Designing a minibinder against an alphaproteobacterial NUDIX hydrolase

Target NUDIX hydrolase: MAPMSAGVLLYRRRGAEVDVLLVHPGGPFWRNKDAGSWQIPKGLIEPGEDASAAARREVEEELGIRLTGEFHRLGQLRQAGGKLVEAFALEQQVDIHAVESNLFEMEWPPRSGKMQSFPEIDEARWFALSSASPSMLISQRPLLDWLADYLRNDDSSASPLER

Starting 80-residue minibinder: MLEIDLYPKNGKEEFELAKKALEELAKENGYTLKKIEYDEDSDIIVAVFELEVSKELINDVGEVLHDYLGSGSYFEAINR

The predicted pose of the binder on its target:
């Protein structure tokens, strides 16, 4: 069974500008990769778990934060490896300096006998929506257009009440 | 072709688990797995997929591999 993940594209508005929160994975495979390596915080959906519940749980665990409010569903991504990611959006300010990641252990360097700990996420960073694309995993880049579309429609859906 | 050179943590025990995970990945995603073997001389697992992946997409595939193999897995991905 192909793994399915759920994640949240956290965003904030600063006047006419929009920033999105992306994370960089930790560990030796990733530490020398920057362009094309950033992604939304996400994690695997557990058996019987709703995608939105998984997104909230995993993102709160990955970032060490609490998410408040209801998600907007952006859509489902198919990454190049065929992995499916259910993506949600939430407007929330996050103090990236307070982010605390879980650790994992592995033998590093290979065959050294030395066990080392690495964070699952080694950095969280706000990117301008307009310039985030080159930093992101290629298959996640559609999220930026989906968010832009959502925000344009959301602004227009704030119609005045009719009398 | 995409080649994955995986460095197992627990010798032959990790090889069997990794092999099953890579076979499942191939089956579930429609990849053709041309080769999967444990090289006893180098103590690595070599998997070769008949998969056309641009150099820019290797990171996306690496991310999926960690889902099947775990965060503590180390591998090198080579697009041939």
């Amino acid at each position: 069974m192909a793994p399915m993940s759920a994640g949240v594209l956290l965003y904030r508005r600063r006047g006419a500008e929009v920033d999105v929160l992306l994370v960089h994975p930790g560990g030796p495979f990733w530490r020398n990769k920057d362009a094309g390596s950033w992604q939304i915080p996400k994690g695997l959906i557990e058996p019987g778990e709703d995608a939105s519940a998984a997104a909230r749980r995993e993102v709160e665990e990955e970032l060490g934060i609490r998410l408040t409010g209801e998600f907007h569903r952006l859509g489902q991504l198919r990454q190049a490896g065929g992995k499916l990611v259910e993506a949600f959006a939430l407007e929330q300010q996050v103090d990236i300096h307070a982010v605390e990641s879980n650790l994992f252990e592995m033998e590093w360097p290979p065959r050294s006998g030395k066990m080392q700990s690495f964070p699952e996420i080694d950095e969280a960073r706000w990117f301008a929506l307009s310039s985030a694309s080159p930093s992101m995993l290629i298959s996640q880049r559609p999220l930026l257009d989906w968010l832009a579309d959502y925000l344009r429609n959301d602004d227009s859906s704030a119609s005045p009440l009719e009398r | 072709m995409l080649e994955i050179d995986l460095y197992p943590k627990n010798g032959k025990e990790e090889f069997e688990l990794a092999k099953k995970a890579l076979e499942e990945l191939a089956k579930e995603n429609g990849y053709t797995l041309k080769k999967i073997e444990y090289d006893e001389d180098s103590d690595i697992i070599v998997a070769v997929f008949e998969l056309e992946v641009s150099k820019e997409l290797i990171n996306d595939v690496g991310e999926v591999l960690h889902d099947y193999l775990g965060s503590g897995s180390y591998f090198e991905a080579i697009n041939r």

The site combines the target's aromatic side chains, including Phe29, Trp30, Phe104 and Trp108, with its basic Lys42, Lys83 and Arg111 and its small loop residues Ala80 and Gly81. The binder meets it mainly through helix 2, helped by helix 1, strands and loops. All structures and effects described here are model predictions, untested by experiment. Each trial alters the template, meaning the best design so far, and is judged against it.

Trial 1. Problem: What follows from N59L and Y68N, both in helix 2? Solution: Predicted affinity rises sharply, and both enter the template. Asn59 lies against target Trp30 and hydrogen-bonds to the backbone of target Gly36; leucine gives up that bond but touches both, plausibly suiting the nonpolar ring. Asn68 drops the tyrosine's contact with target Pro3. The binder also shifts, pairing its Glu28 with target Arg78 and its Ile58 with target Phe29. Neither substitution can be credited alone.

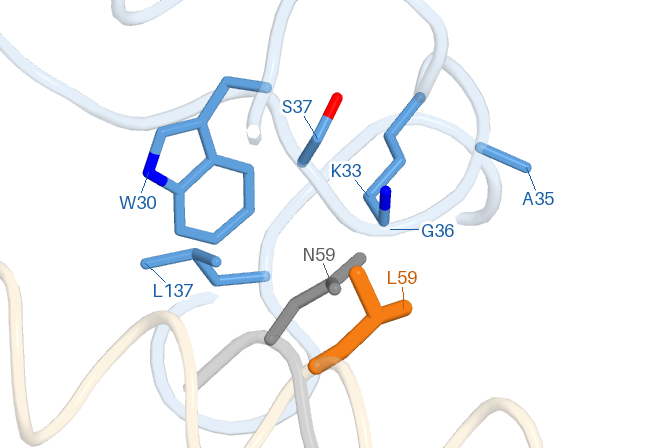
N59L, with the old side chain gray, the new one orange, and target residues including Trp30, Lys33 and Gly36 blue. In every panel, a dashed line is a polar contact in that particular model; the text counts only contacts that most of the models share.

Trial 2. Problem: How does D67E, in helix 2, fare? Solution: The prediction hardly moves, so Asp67 stays. Aspartate forms a salt bridge with target Lys42 and a hydrogen bond with target Gln79. The longer glutamate bridges to both Lys42 and Lys83 of the target but loses the hydrogen bond, apparently an even trade.

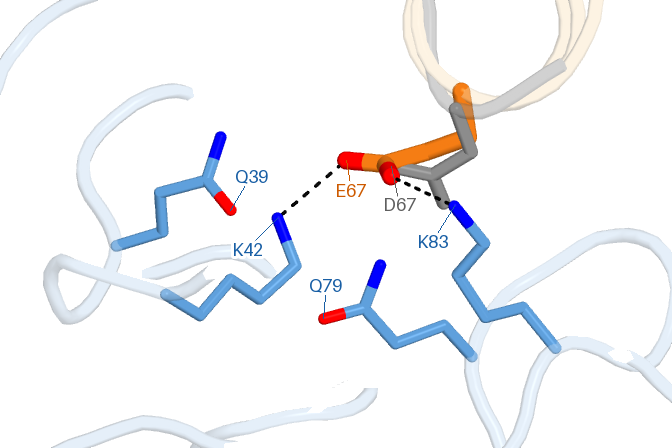
D67E among target Gln39, Lys42, Gln79 and Lys83.

Trial 3. Problem: What does S71P do in the loop after helix 2? Solution: The predicted effect is positive, and Pro71 is carried forward. Serine touches target Phe104, while proline also reaches target Glu120. Its ring offers more nonpolar surface and restricts the backbone, which may hold the loop in a useful shape.

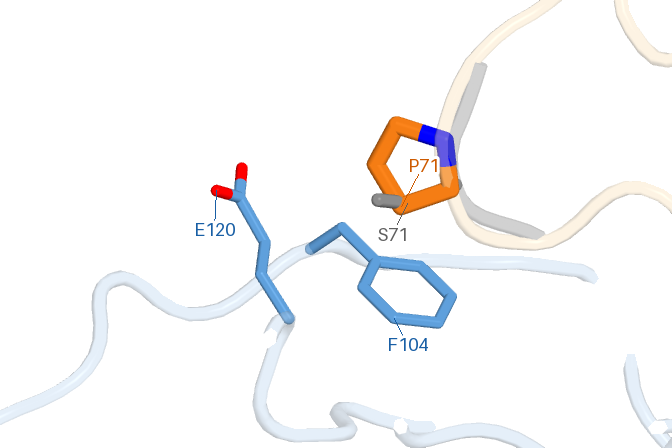
S71P beside target Phe104 and Glu120.

Trial 4. Problem: What is the effect of F75M, in strand 4? Solution: Predicted affinity falls steeply, and Phe75 remains. Both side chains meet target Phe29, but with methionine the binder loses contacts elsewhere, to target Ala80, Arg111 and Ile138. A rigid aromatic ring may seat the whole binder better than a flexible chain does.

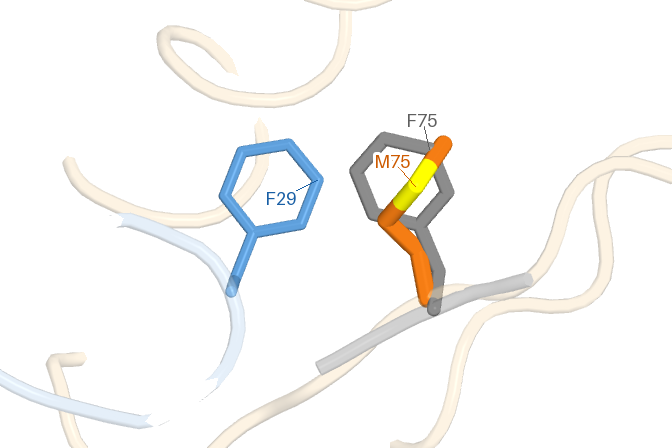
F75M next to target Phe29.

Trial 5. Problem: What happens with L25P in helix 1 and E76P in strand 4? Solution: The pair is computed to be highly unfavorable and is discarded. In the template, Leu25 rests on target Ala80, and Glu76 has no lasting contact with the target. The variant cannot be placed reliably. Proline lacks the backbone amide hydrogen that helices and sheets use, so either substitution could disturb the fold.

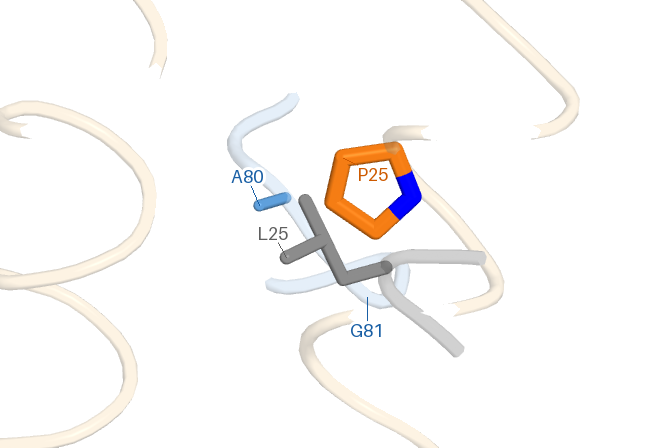
L25P near target Ala80 and Gly81.

Trial 6. Problem: How do E28Q in helix 1 and I58V in helix 2 compare with the template? Solution: They come out level in the prediction, and neither is kept. Gln28 still touches target Gly82 but, being neutral, loses the salt bridge to target Arg78. The smaller Val58 still reaches target Phe29. The salt bridge seems dispensable, unless the two substitutions offset each other.

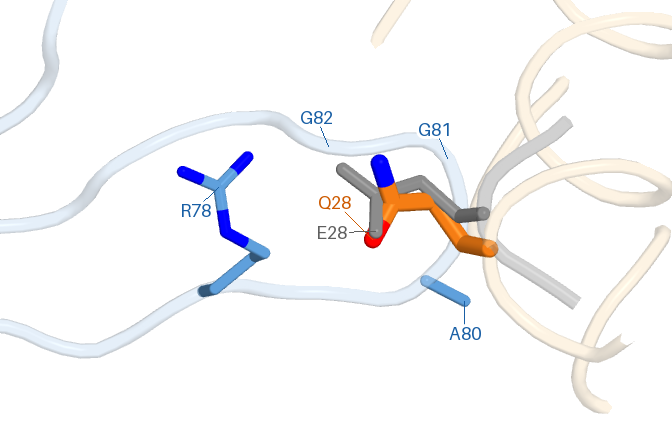
E28Q with target Arg78, Ala80, Gly81 and Gly82.

Trial 7. Problem: What comes of G72A, in the loop before strand 4? Solution: Predicted affinity is about unchanged, so Gly72 stays. Glycine only grazes target Phe104 and Met106, whereas alanine settles against both. Binder Pro71 meanwhile parts from target Glu120, perhaps cancelling the gain.

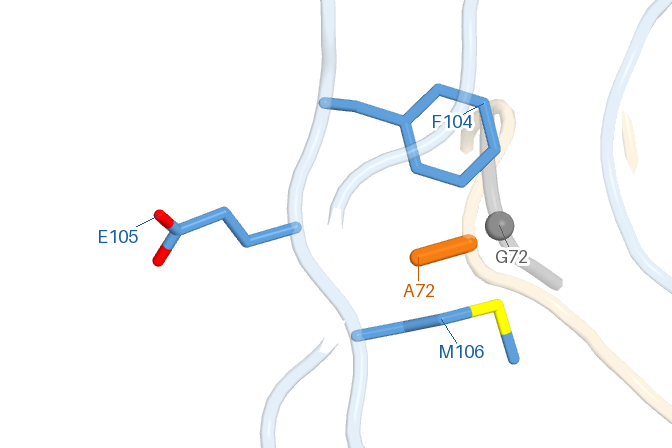
G72A beside target Phe104, Glu105 and Met106.

Trial 8. Problem: How does P71I fare in the same loop? Solution: It comes out behind in the prediction, and Pro71 is retained. Isoleucine touches target Phe104 and Glu120 just as proline does, but binder Leu25 leaves target Ala80 and binder Leu59 leaves target Trp30. With serine also trailing proline, backbone restraint probably matters more here than nonpolar bulk.

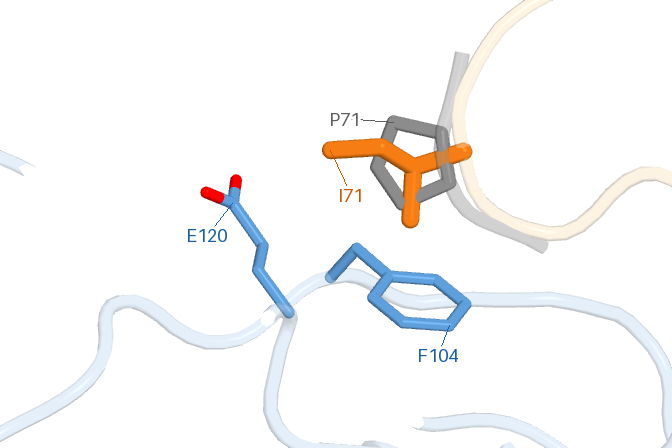
P71I with target Phe104 and Glu120.

Trial 9. Problem: What do Y74E and F75L do together in strand 4? Solution: The predicted effect is strongly negative, and the template stands. Tyr74 normally lies against target Pro28, Phe29, Trp108 and Pro110, with binder Phe75 also on Phe29. The variant has no dependable modelled placement. Removing two rings and bringing a charge to this nonpolar patch is a likely cause, though the share of each substitution is unknown.

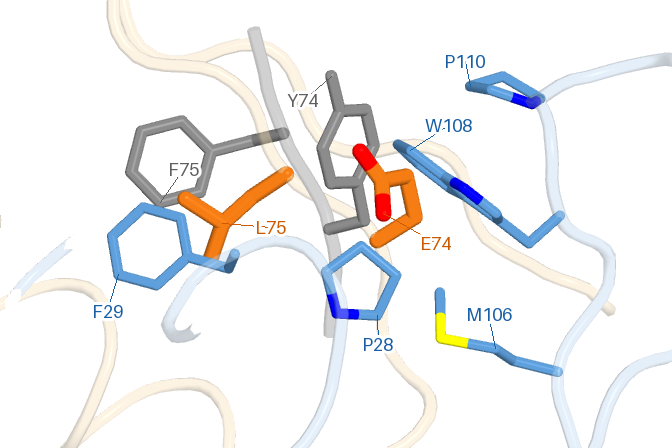
Y74E and F75L with target Pro28, Phe29, Met106, Trp108 and Pro110.

Trial 10. Problem: What results from L65I, in helix 2? Solution: Predicted affinity falls, so Leu65 stays. Neither side chain touches the target consistently, and the loss of binder Pro71's contact with target Glu120 explains little. Isoleucine branches nearer the backbone and may fit the binder's own helix less well.

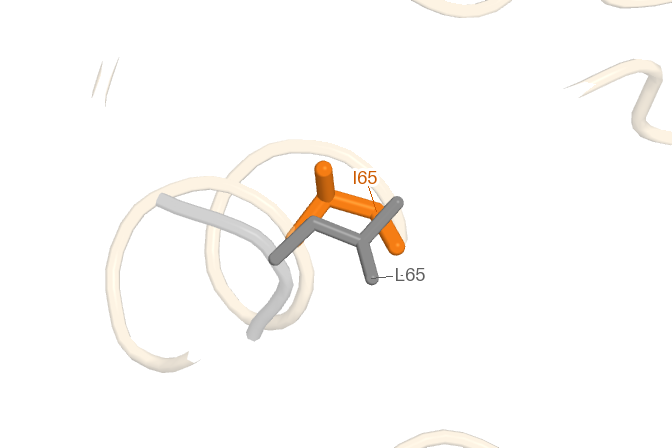
L65I, with no target residue near enough to draw.

Trial 11. Problem: Where do S42T, in a loop, and E63T, in helix 2, leave the design? Solution: The computed effect is roughly neutral, and neither is adopted. Ser42 only brushes target Arg111, while Thr42 makes a backbone hydrogen bond to it. Glu63 hydrogen-bonds to target Gln79, Ser139 and the Ala80 backbone, but the shorter threonine scarcely reaches the target. Either the substitutions compensate, or those bonds add little over bonds to water.

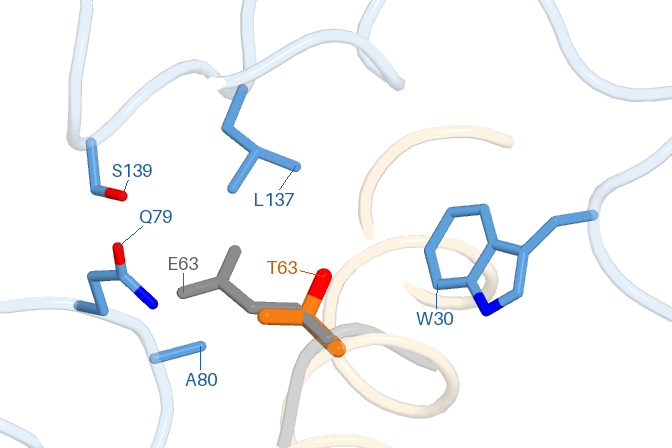
E63T among target Trp30, Gln79, Ala80, Leu137 and Ser139.

Trial 12. Problem: What is the effect of S73F, in the loop before strand 4? Solution: It comes out ahead in the prediction and joins the template. Serine skims target Phe29, whereas phenylalanine lies against it, probably burying more nonpolar surface. Among other adjustments, binder His66 gains a hydrogen bond to target Trp30, while binder Leu59 loses touch with that ring.

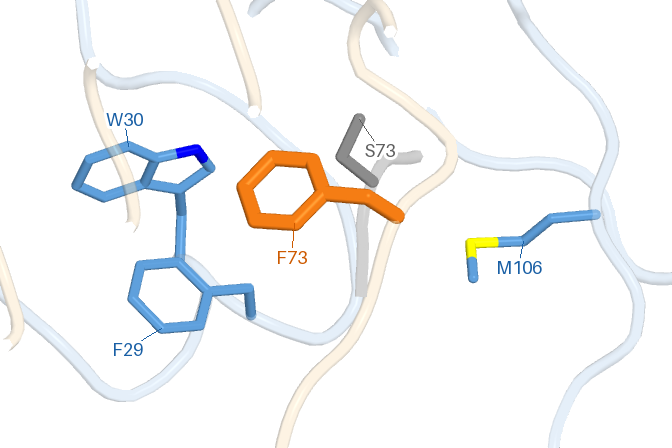
S73F near target Phe29, Trp30 and Met106.

Trial 13. Problem: How does the loop substitution G72A fare on the current template? Solution: It is computed to be very unfavorable, and Gly72 remains. Like glycine, alanine now only grazes target Phe104 and Met106. Binder Asn29 and Glu63 lose their hydrogen bonds to the backbone of target Ala80, although contacts with target Trp30 and Lys83 are gained. The same substitution is neutral in trial 7, which suggests that the loop needs glycine's small size or flexibility once Phe73 is its neighbor.

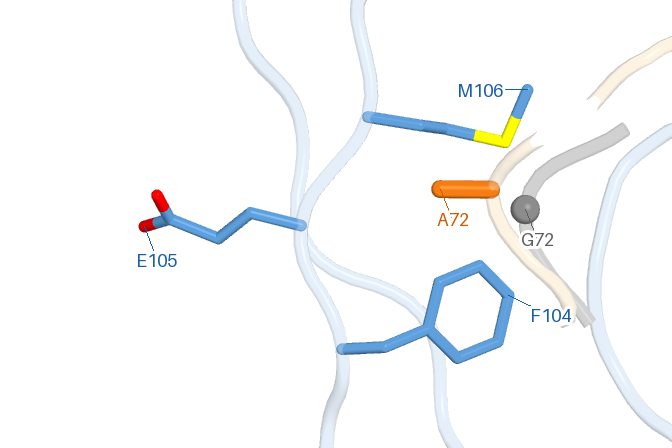
G72A with target Phe104, Glu105 and Met106.

Trial 14. Problem: What does D67N do in helix 2? Solution: Predicted affinity holds steady, and the template keeps Asp67. Asparagine preserves the hydrogen bond to target Gln79 and adds one to target Lys42, but no longer rests on target Lys83, which now bonds to binder Asn68. A polar group appears sufficient here, with or without charge.

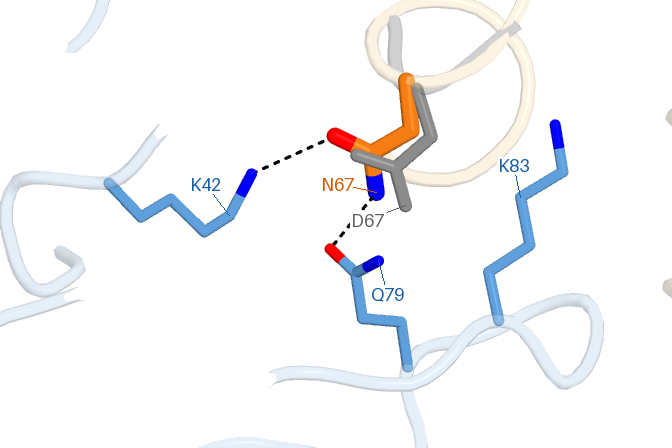
D67N among target Lys42, Gln79 and Lys83.

Trial 15. Problem: What follows from S42K, in the loop before strand 3? Solution: The prediction is essentially a tie, so Ser42 stays. Both residues make a backbone hydrogen bond to target Arg111, which may explain why the side chain matters little.

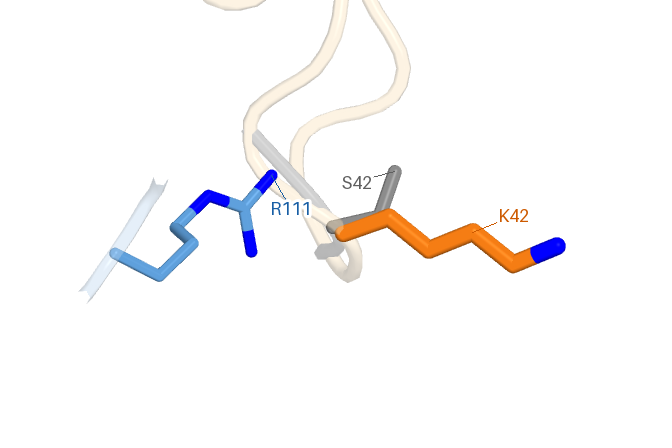
S42K beside target Arg111.

The best design is the template from trial 12. It carries N59L, Y68N, S71P and S73F, has a confidently modelled interface, and comes out far ahead of the start in the prediction.

Final sequence: MLEIDLYPKNGKEEFELAKKALEELAKENGYTLKKIEYDEDSDIIVAVFELEVSKELILDVGEVLHDNLGPGFYFEAINR

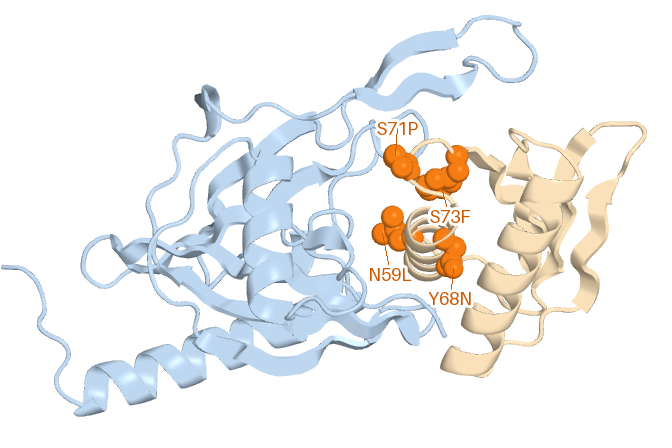
The final complex, with the target pale blue, the binder pale orange, and side chains that differ from the start as orange spheres.

Against this target, the predictions favor an aromatic cluster on the binder: Phe73, Tyr74 and Phe75 around target Phe29, with the tyrosine extending to target Pro28, Trp108 and Pro110. The preceding loop does best with Pro71 against target Phe104 and glycine at 72. In helix 2, Leu59 and Asn68 are favored as a pair, the leucine ending up against target Lys33 and Gly36.

The binder's polar positions look more forgiving. Position 67 accepts aspartate, glutamate or asparagine, position 42 accepts lysine, and the glutamates at 28 and 63 are replaceable in the pairs tried. The predictions argue against removing the rings from strand 4, placing prolines in helix 1 and strand 4 together, using isoleucine at 65 or 71, and putting alanine at 72 beside Phe73.